Replacing residues in a nanobody against an HTH cro/C1-type domain protein

The target is an HTH cro/C1-type domain-containing protein from Silvanigrellaceae.

Target sequence: MTKMNFNKNDYDKFQTLDELEKEIFSEDEINDIHARALKRAKARNEMTEAVSKALIQYMASHHLGFNQFKKQLHMSSATLAKILKGNSNLTLDTIAEISEATGLKISLHIG

Starting nanobody, numbered sequentially along the chain: QVQLVESGGGVVQTGDSLMLSCTVSGHTSSIDVLGWFRQTPRKQREFVAAIIVEFDIKIYGNSVKGRFTVSRDNAKNMVYLRMNSLKPEDTAVYFCAVLKSAPYYWDEAEKYDYWGQGTQVTVSS

Here is the predicted structure of the unmutated complex.
Amino acid sequence: MTKMNFNKNDYDKFQTLDELEKEIFSEDEINDIHARALKRAKARNEMTEAVSKALIQYMASHHLGFNQFKKQLHMSSATLAKILKGNSNLTLDTIAEISEATGLKISLHIG
Amino acid sequence: QVQLVESGGGVVQTGDSLMLSCTVSGHTSSIDVLGWFRQTPRKQREFVAAIIVEFDIKIYGNSVKGRFTVSRDNAKNMVYLRMNSLKPEDTAVYFCAVLKSAPYYWDEAEKYDYWGQGTQVTVSS
């Protein structure tokens, strides 16, 4: 943590956001915050990537191009692209809609 | 960078078979789709066939389904298109192409990242 100078004659009247963050949190707390955020992102991406792979395989096996599949699901291009890229935080309603439209049995396994 | 070189084009008669080859070189890791397209003058490139690499699924355009077969040899970095029962309508420049991300666009030419120079196939009556 950078020590602030207590002599006020020449001080900055403000701190950078980086300097302020270091005064509020210890270095260990900052690292922990970032590590937990990374773990949540990995867990989300593993789930969305599994759905993405299953849908791409479904499309390929049924010879459905992107525009045909979009029409089957009644989705926008942007929404479907995010789902297929694995970048969409899917709701259970969206998963149910996909399951109904494709016949895929999508289930959650909790070990 | 990926480089693609097609070969095997030529002039054949209606009903003949022909096999095209495509050598794929350069940074070939992370290839999602290996595709074949064809083009006649003043028309957009038409999807012919593709291999979705992750699943080894082969997909064909409606006009060639049942007549054409796409395959690959990973050891030689080669992609093949066997064309059977050729028709005058199959006359075109054939291109192989690589899509490195977003495999769900496998039939959309504008989404492909790298292209070969093309090889001419002419089918006479």

All structures and changes in binding described here are computed predictions, and none has been checked by measurement.

Step 1. Tyr105Pro changes a residue in the binder's CDR3 loop that rests against the target's Phe66. With this replacement, the binder likely ranks below the best design so far, which is the starting sequence. The variant has no reliable modelled pose, so its contacts cannot be read. Proline removes the aromatic ring and restricts the backbone, and either effect could hurt the fit against Phe66. Tyr105 stays.

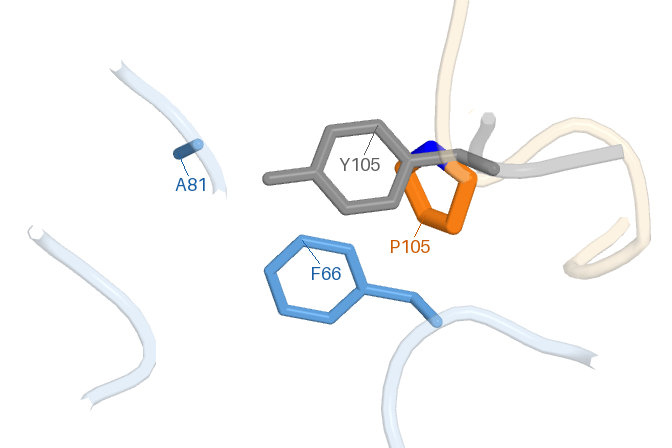
Tyr105Pro beside the target's Phe66 and Ala81, with the old side chain in gray, the new one in orange and target residues in blue. Throughout, dashed lines are the polar contacts of just the one model drawn; the description keeps to bonds found in a majority of the models.

Step 2. Glu54Phe/Phe55Ala alters neighbors in CDR2. Glu54 lies against the target's Lys53 and forms a salt bridge with it, while Phe55 covers the target's Lys53, Ile56 and Gln57. The pair is predicted to disfavor binding. The binder shifts, with Phe54 meeting the target's Glu49, Ser52 and Ile56, and Ala55 reaching only Lys53. Moving the ring along by one position apparently does not make up for the lost charge pair and packing, although the two effects cannot be separated. Neither replacement is kept.

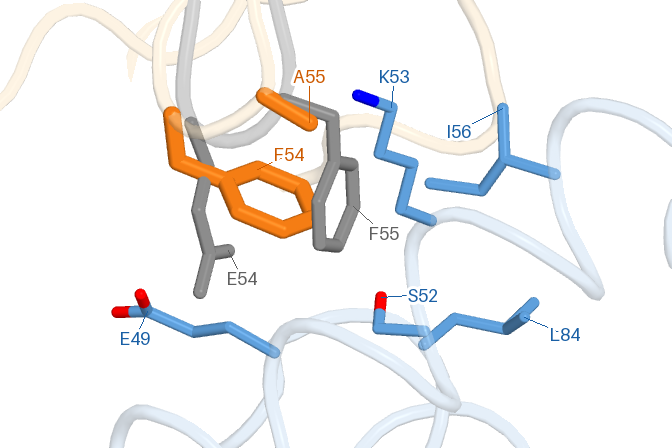
Glu54Phe/Phe55Ala near the target's Glu49, Ser52, Lys53, Ile56 and Leu84, with the old binder laid onto the new pose.

Step 3. Ile52Val/Tyr104Ser shrinks a side chain in each of these loops. The binder's Ile52 only grazes the target's Ala60, whereas Tyr104 sits against the target's Ile56, Met59, Phe66 and Leu84. Owing to these replacements, the complex is predicted to weaken greatly. No dependable pose emerges. A small, polar serine would leave that hydrophobic patch uncovered, which makes it the likelier cause, but the valine may contribute. Both are dropped.

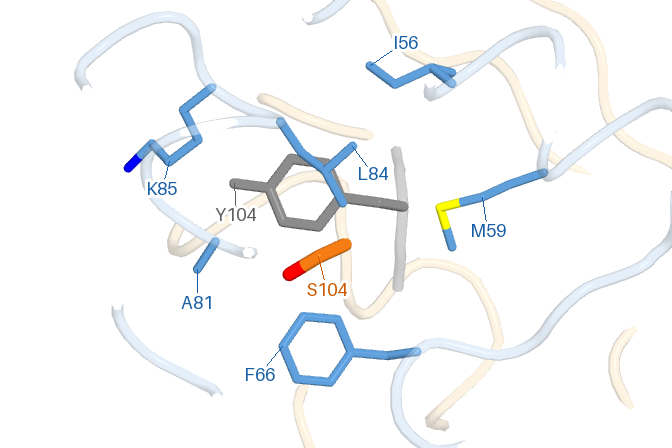
Tyr104Ser among the target's Ile56, Met59, Phe66, Ala81, Leu84 and Lys85.

Step 4. Tyr104Pro/Tyr105Arg replaces both the tyrosine on that hydrophobic patch and its neighbor on the target's Phe66. Against the target, this variant is predicted to perform far worse than the best design so far. Its placement is uncertain. It gives up both rings, constrains the loop and brings a charge toward nonpolar surface, and any of these could be responsible. The tyrosines remain.

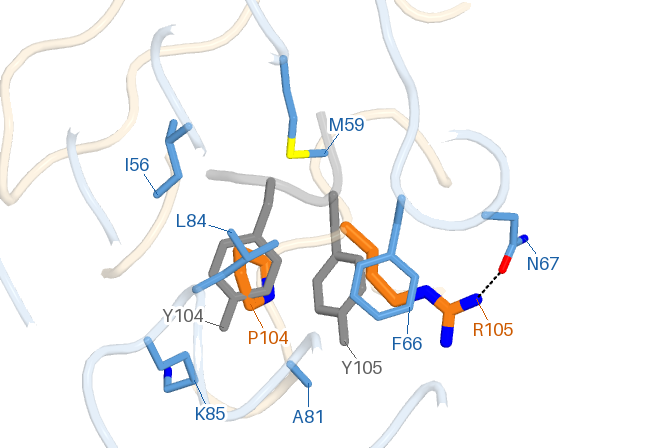
Tyr104Pro/Tyr105Arg with the target's Ile56, Met59, Phe66, Asn67, Ala81, Leu84 and Lys85.

Step 5. Ala102Gly removes the methyl group from a CDR3 residue that has no consistent contact with the target. Once it is introduced, the nanobody is expected to become a weaker binder. Gly102 brushes the target's Lys85, and the pose moves. The binder's Glu54 loses its salt bridge to the target's Lys53 and ends up near the similarly charged Glu49. Glycine may loosen the loop, which would explain how a residue with so little contact affects the rest of the interface. Ala102 is retained.

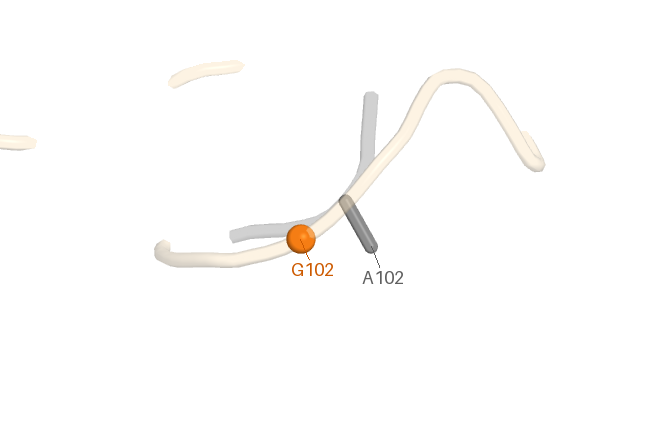
Ala102Gly, with the old binder laid onto the new pose and no target residue near enough to be drawn.

Step 6. Tyr104Ile changes only the tyrosine that contacts the target's Ile56, Met59, Phe66 and Leu84. With isoleucine there, the binder likely ranks far below the best design so far. The model cannot place it with confidence. Isoleucine is hydrophobic but shorter and branched, so the patch seems to need the reach or flat face of a ring as well as nonpolar character. The replacement is discarded.

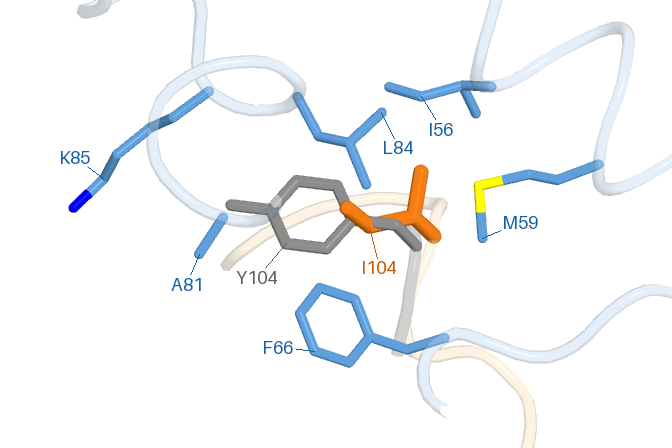
Tyr104Ile laid onto the earlier design's pose, with the target's Ile56, Met59, Phe66, Ala81, Leu84 and Lys85.

Step 7. Pro103Leu replaces a CDR3 proline that leans on the target's Ile56. This replacement is predicted to disfavor binding strongly. There is no trustworthy pose to inspect. Leucine could in principle pack against isoleucine, so the proline may matter more for shaping the backbone just before Tyr104, or the larger side chain may not fit. Pro103 stays.

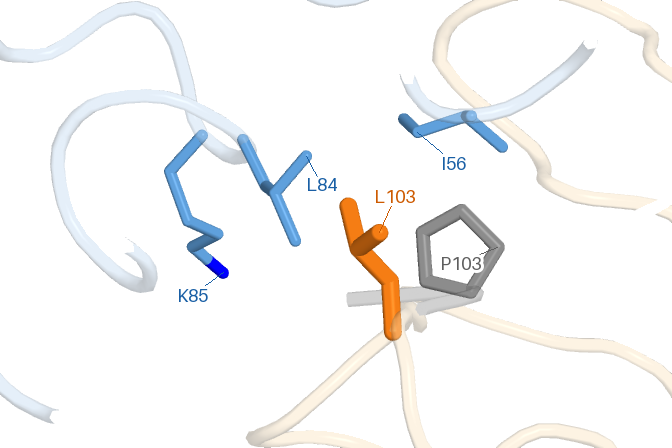
Pro103Leu near the target's Ile56, Leu84 and Lys85.

Step 8. Phe55Arg/Ile57Val returns to CDR2, where Phe55 lies across the target's Lys53, Ile56 and Gln57 and the binder's Ile57 contacts the target's Ala60. Owing to this pair, the modelled complex weakens greatly. No clear binding arrangement is found. Arginine is the more drastic change, putting a positive charge near Lys53 in place of a nonpolar ring, but this step cannot divide the blame. Neither is carried forward.

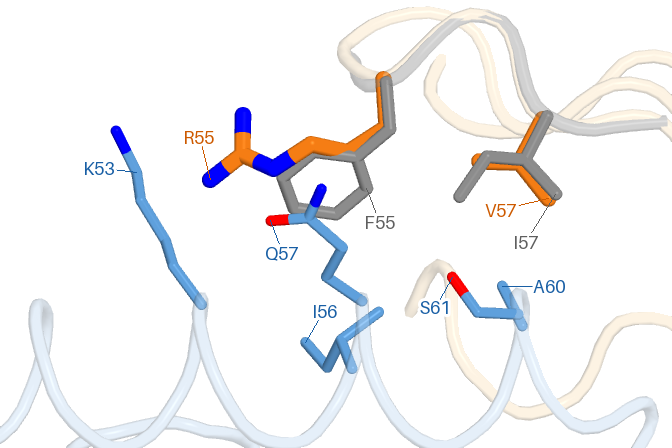
Phe55Arg/Ile57Val laid onto the earlier design's pose, with the target's Lys53, Ile56, Gln57, Ala60 and Ser61.

Step 9. Phe55Tyr adds a hydroxyl to the ring that rests on the target's Lys53, Ile56 and Gln57. The variant is predicted to perform worse against the target than the best design so far. Its pose is unreliable, so contacts offer no explanation. The hydroxyl may lack room or a hydrogen-bond partner where the ring meets the target's helix. Phe55 is kept.

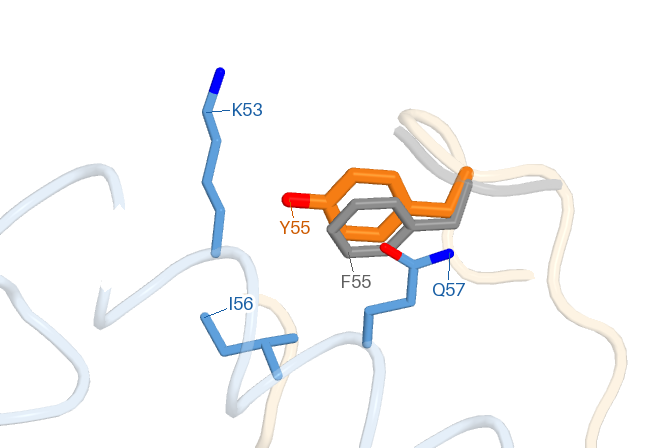
Phe55Tyr laid onto the earlier design's pose, beside the target's Lys53, Ile56 and Gln57.

Step 10. Tyr104Phe takes the hydroxyl off the ring that contacts the target's Ile56, Met59, Phe66 and Leu84. Once it is introduced, the nanobody is predicted to bind neither more tightly nor more weakly. Phe104 preserves those contacts and also reaches the target's Ala81 and Lys85. The ring therefore seems to do the work, with the hydroxyl dispensable. With no predicted gain, the design keeps Tyr104.

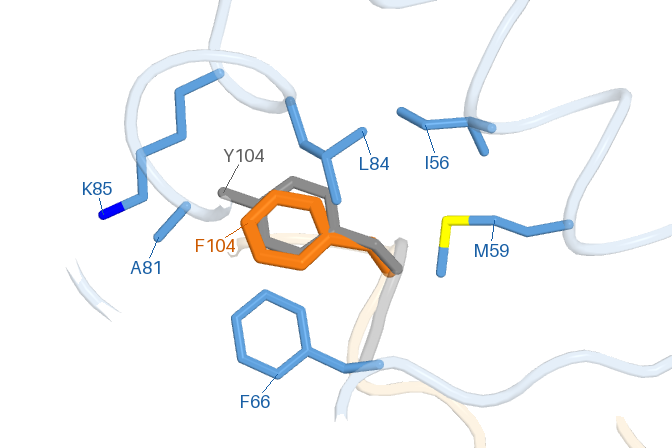
Tyr104Phe among the target's Ile56, Met59, Phe66, Ala81, Leu84 and Lys85.

Step 11. Tyr104His puts a different ring in place of the tyrosine on the target's Ile56, Met59, Phe66 and Leu84. With histidine, the binder likely ranks far below the best design so far. It settles into no convincing pose. Histidine is aromatic, but it is smaller and more polar, and burying its nitrogens without partners is costly. Taken with the isoleucine and phenylalanine variants, this suggests that the site needs a side chain that is both aromatic and largely nonpolar. Tyr104 remains.

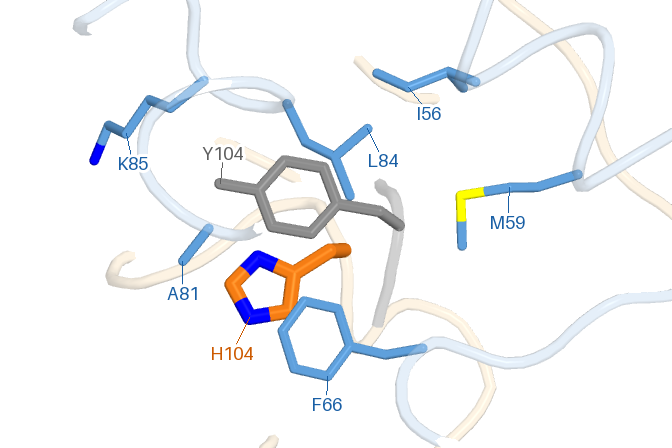
Tyr104His among the target's Ile56, Met59, Phe66, Ala81, Leu84 and Lys85.

Step 12. Glu108Leu changes a CDR3 residue that just skims the target's Phe66 and Asn67. This replacement is predicted to favor binding. Leu108 packs against Phe66, while the binder's Asp107 now lies on the target's Gly65 and hydrogen-bonds to the backbone of Phe66. The binder's framework residue Lys65 also meets the target's His63, although Pro103 loses its contact with Ile56 and Glu54 no longer packs against Lys53. Leucine probably suits the face of Phe66 better than a carboxylate does, and may help the adjoining loop settle. This variant becomes the best design so far, and the following steps include Leu108 in their starting point.

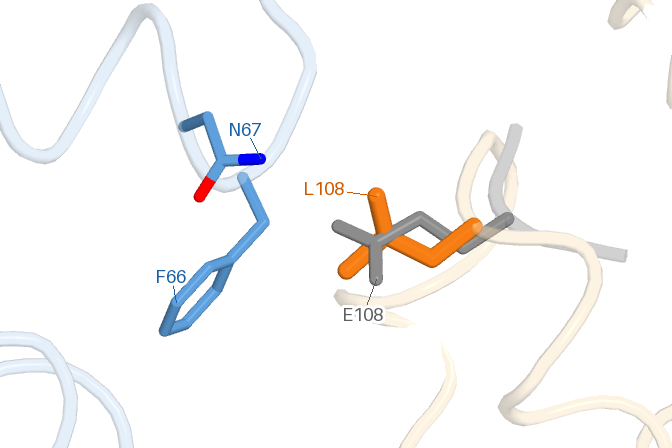
Glu108Leu beside the target's Phe66 and Asn67.

Step 13. Ile52His replaces the CDR2 residue that lightly touches the target's Ala60. Owing to this replacement, the complex is expected to weaken sharply. His52 only grazes the target's Ile56. The binder's Phe55 loses the target's Gln57, and the binder's Ile57 moves from Ala60 to Gln57. New contacts appear, including a hydrogen bond from the backbone of the binder's Tyr60 to the target's His63, but evidently do not compensate. The isoleucine may support the shape of CDR2 in a way that a polar ring cannot, and it is retained.

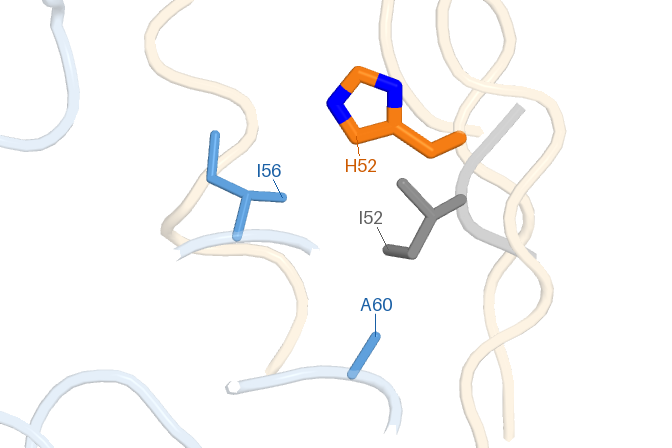
Ile52His near the target's Ile56 and Ala60.

Step 14. Tyr104Trp enlarges a ring that, in the current design, contacts the target's Ile56, Phe66, Ala81, Leu84 and Lys85. Against the target, the variant is predicted to perform on par with the best design so far. Trp104 keeps these contacts except for Ala81, and the binder's Asp107 loses its hydrogen bond to Phe66. The patch appears to accept another large, mostly nonpolar ring without rewarding the added bulk. Tyr104 stays.

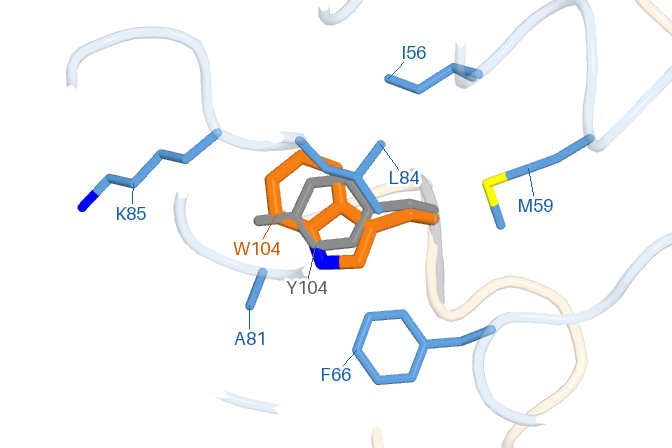
Tyr104Trp among the target's Ile56, Met59, Phe66, Ala81, Leu84 and Lys85.

Step 15. Ile59Leu/Tyr105Trp changes the binder's Ile59, a CDR2 residue on the target's Ala60, together with the tyrosine on the target's Phe66. Once both are introduced, the nanobody is predicted to become a much weaker binder. Each new side chain keeps its predecessor's partner, and Asp107 loses its hydrogen bond to Phe66. That bond also disappears in step 14 with no predicted penalty, so the contacts do not explain so large a drop. One or both shapes may fit poorly, and neither is kept.

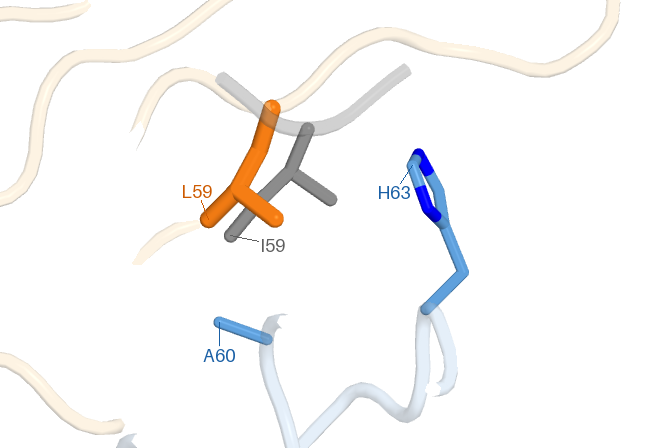
Ile59Leu near the target's Ala60 and His63.

Step 16. Asp107Glu/Leu108Gly lengthens the aspartate that rests on the target's Gly65 and bonds to the Phe66 backbone, and removes the leucine side chain from Phe66. With this pair, the binder likely ranks far below the best design so far. Glu107 only brushes Gly65, and Gly108 makes no lasting contact. The pose shifts, giving the binder's Asp32 a salt bridge to the target's Lys85, but CDR2 loses contacts with the target's Gln57 and Ala60. This end of CDR3 probably anchors the binder, though the share of each residue is unknown. Both replacements are dropped.

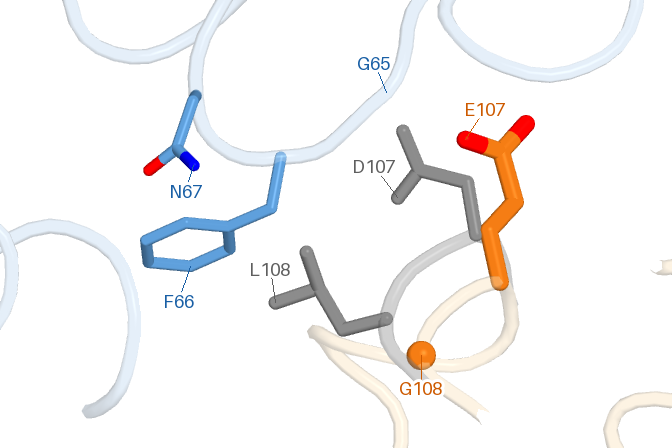
Asp107Glu/Leu108Gly beside the target's Gly65, Phe66 and Asn67.

Step 17. Ile57Val/Ile59Val trims the binder's CDR2 isoleucines that flank the target's Ala60. Together, these replacements are predicted to favor binding. Both valines still pack on Ala60, and the backbone of the binder's Tyr60 gains a hydrogen bond to the target's His63. Valine keeps isoleucine's branching with less bulk, which may let this strand sit closer to the target. Neither valine can be credited alone, but the tolerance of Val57 here points toward Arg55 as the problem in step 8. Both join Leu108 in the new best design so far.

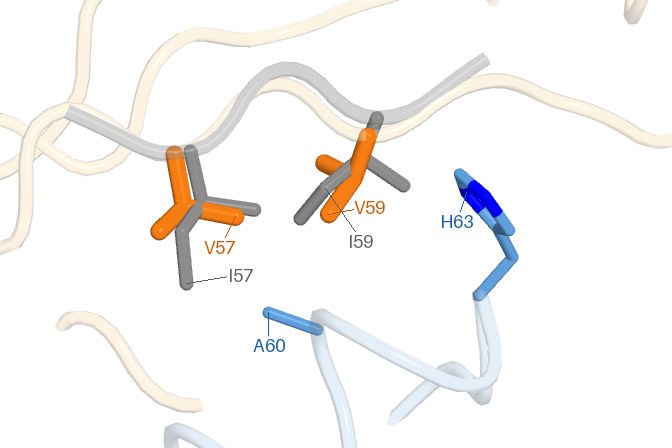
Ile57Val/Ile59Val near the target's Ala60 and His63.

Step 18. Trp106Phe/Leu108Glu changes a CDR3 tryptophan that now only skims the target's Met59, Leu64 and Gly65, and restores glutamate where leucine packs on Phe66. Owing to the pair, the predicted complex weakens greatly. No well-defined pose is obtained. Reversing step 12 probably accounts for part of the loss, and the smaller ring at position 106 may add to it. Trp106 and Leu108 remain.

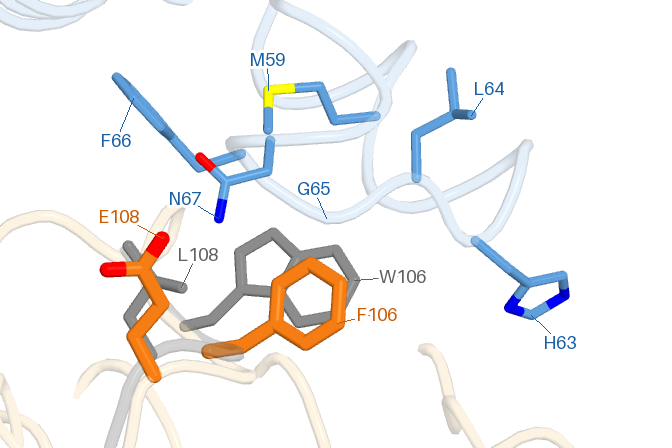
Trp106Phe/Leu108Glu with the target's Met59, His63, Leu64, Gly65, Phe66 and Asn67.

Step 19. Glu54Lys reverses the charge of the CDR2 residue that forms a salt bridge with the target's Lys53. The variant is predicted to perform far worse against the target than the best design so far. Lys54 pairs with the target's Glu49 instead, while Phe55 loses the target's Gln57 and Tyr104 loses Ile56. One salt bridge does not seem to substitute for another here, perhaps because repulsion from Lys53 and attraction to Glu49 disturb the packing nearby. Glu54 is kept.

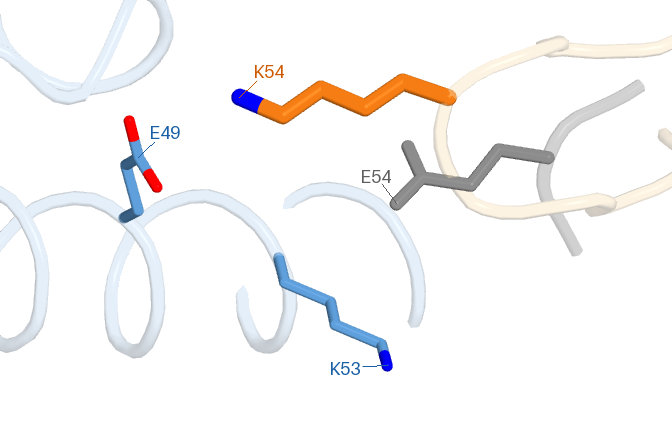
Glu54Lys near the target's Glu49 and Lys53.

The best design overall is the one from step 17, carrying Ile57Val/Ile59Val/Glu108Leu. It is predicted to bind far better than the starting nanobody, and its interface is modelled with confidence.

Final sequence: QVQLVESGGGVVQTGDSLMLSCTVSGHTSSIDVLGWFRQTPRKQREFVAAIIVEFDVKVYGNSVKGRFTVSRDNAKNMVYLRMNSLKPEDTAVYFCAVLKSAPYYWDLAEKYDYWGQGTQVTVSS

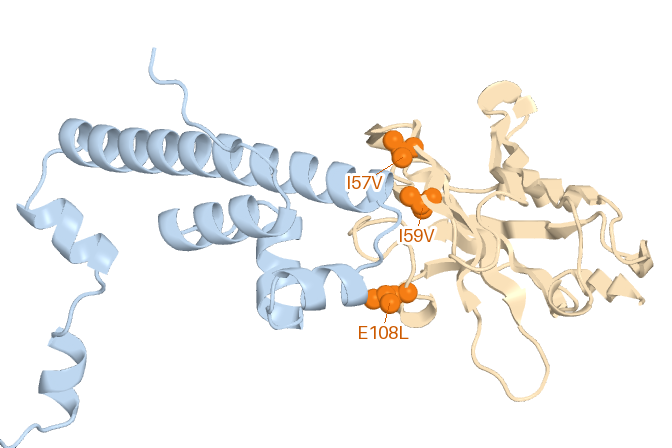
The whole final complex, with the target in pale blue, the binder in pale orange and the side chains that differ from the start as orange spheres.

For this target, the predictions favor a large, mostly nonpolar aromatic ring at binder position 104, set against the target's helical residues Ile56, Phe66, Ala81, Leu84 and Lys85. Tyrosine, phenylalanine and tryptophan all serve, whereas isoleucine and histidine do not. The target's Phe66 is further covered by the binder's Tyr105 and a hydrophobic Leu108, with Asp107 bonding to its backbone.

In CDR2, the predictions favor an acidic residue at 54 facing the target's Lys53, and phenylalanine at 55 across Lys53, Ile56 and Gln57. Small, branched valines at 57 and 59 suit the target's Ala60, while the binder's framework residues Tyr60 and Lys65 meet the target's His63.

The changes to avoid, by these predictions, are a positive charge at 54, a hydroxyl on the ring at 55, proline at 105 and a return to glutamate at 108. The binder's Ile52, Ala102 and Pro103 are also best left alone: they touch the target little or not at all, but may hold the loops in the shape that the other contacts need.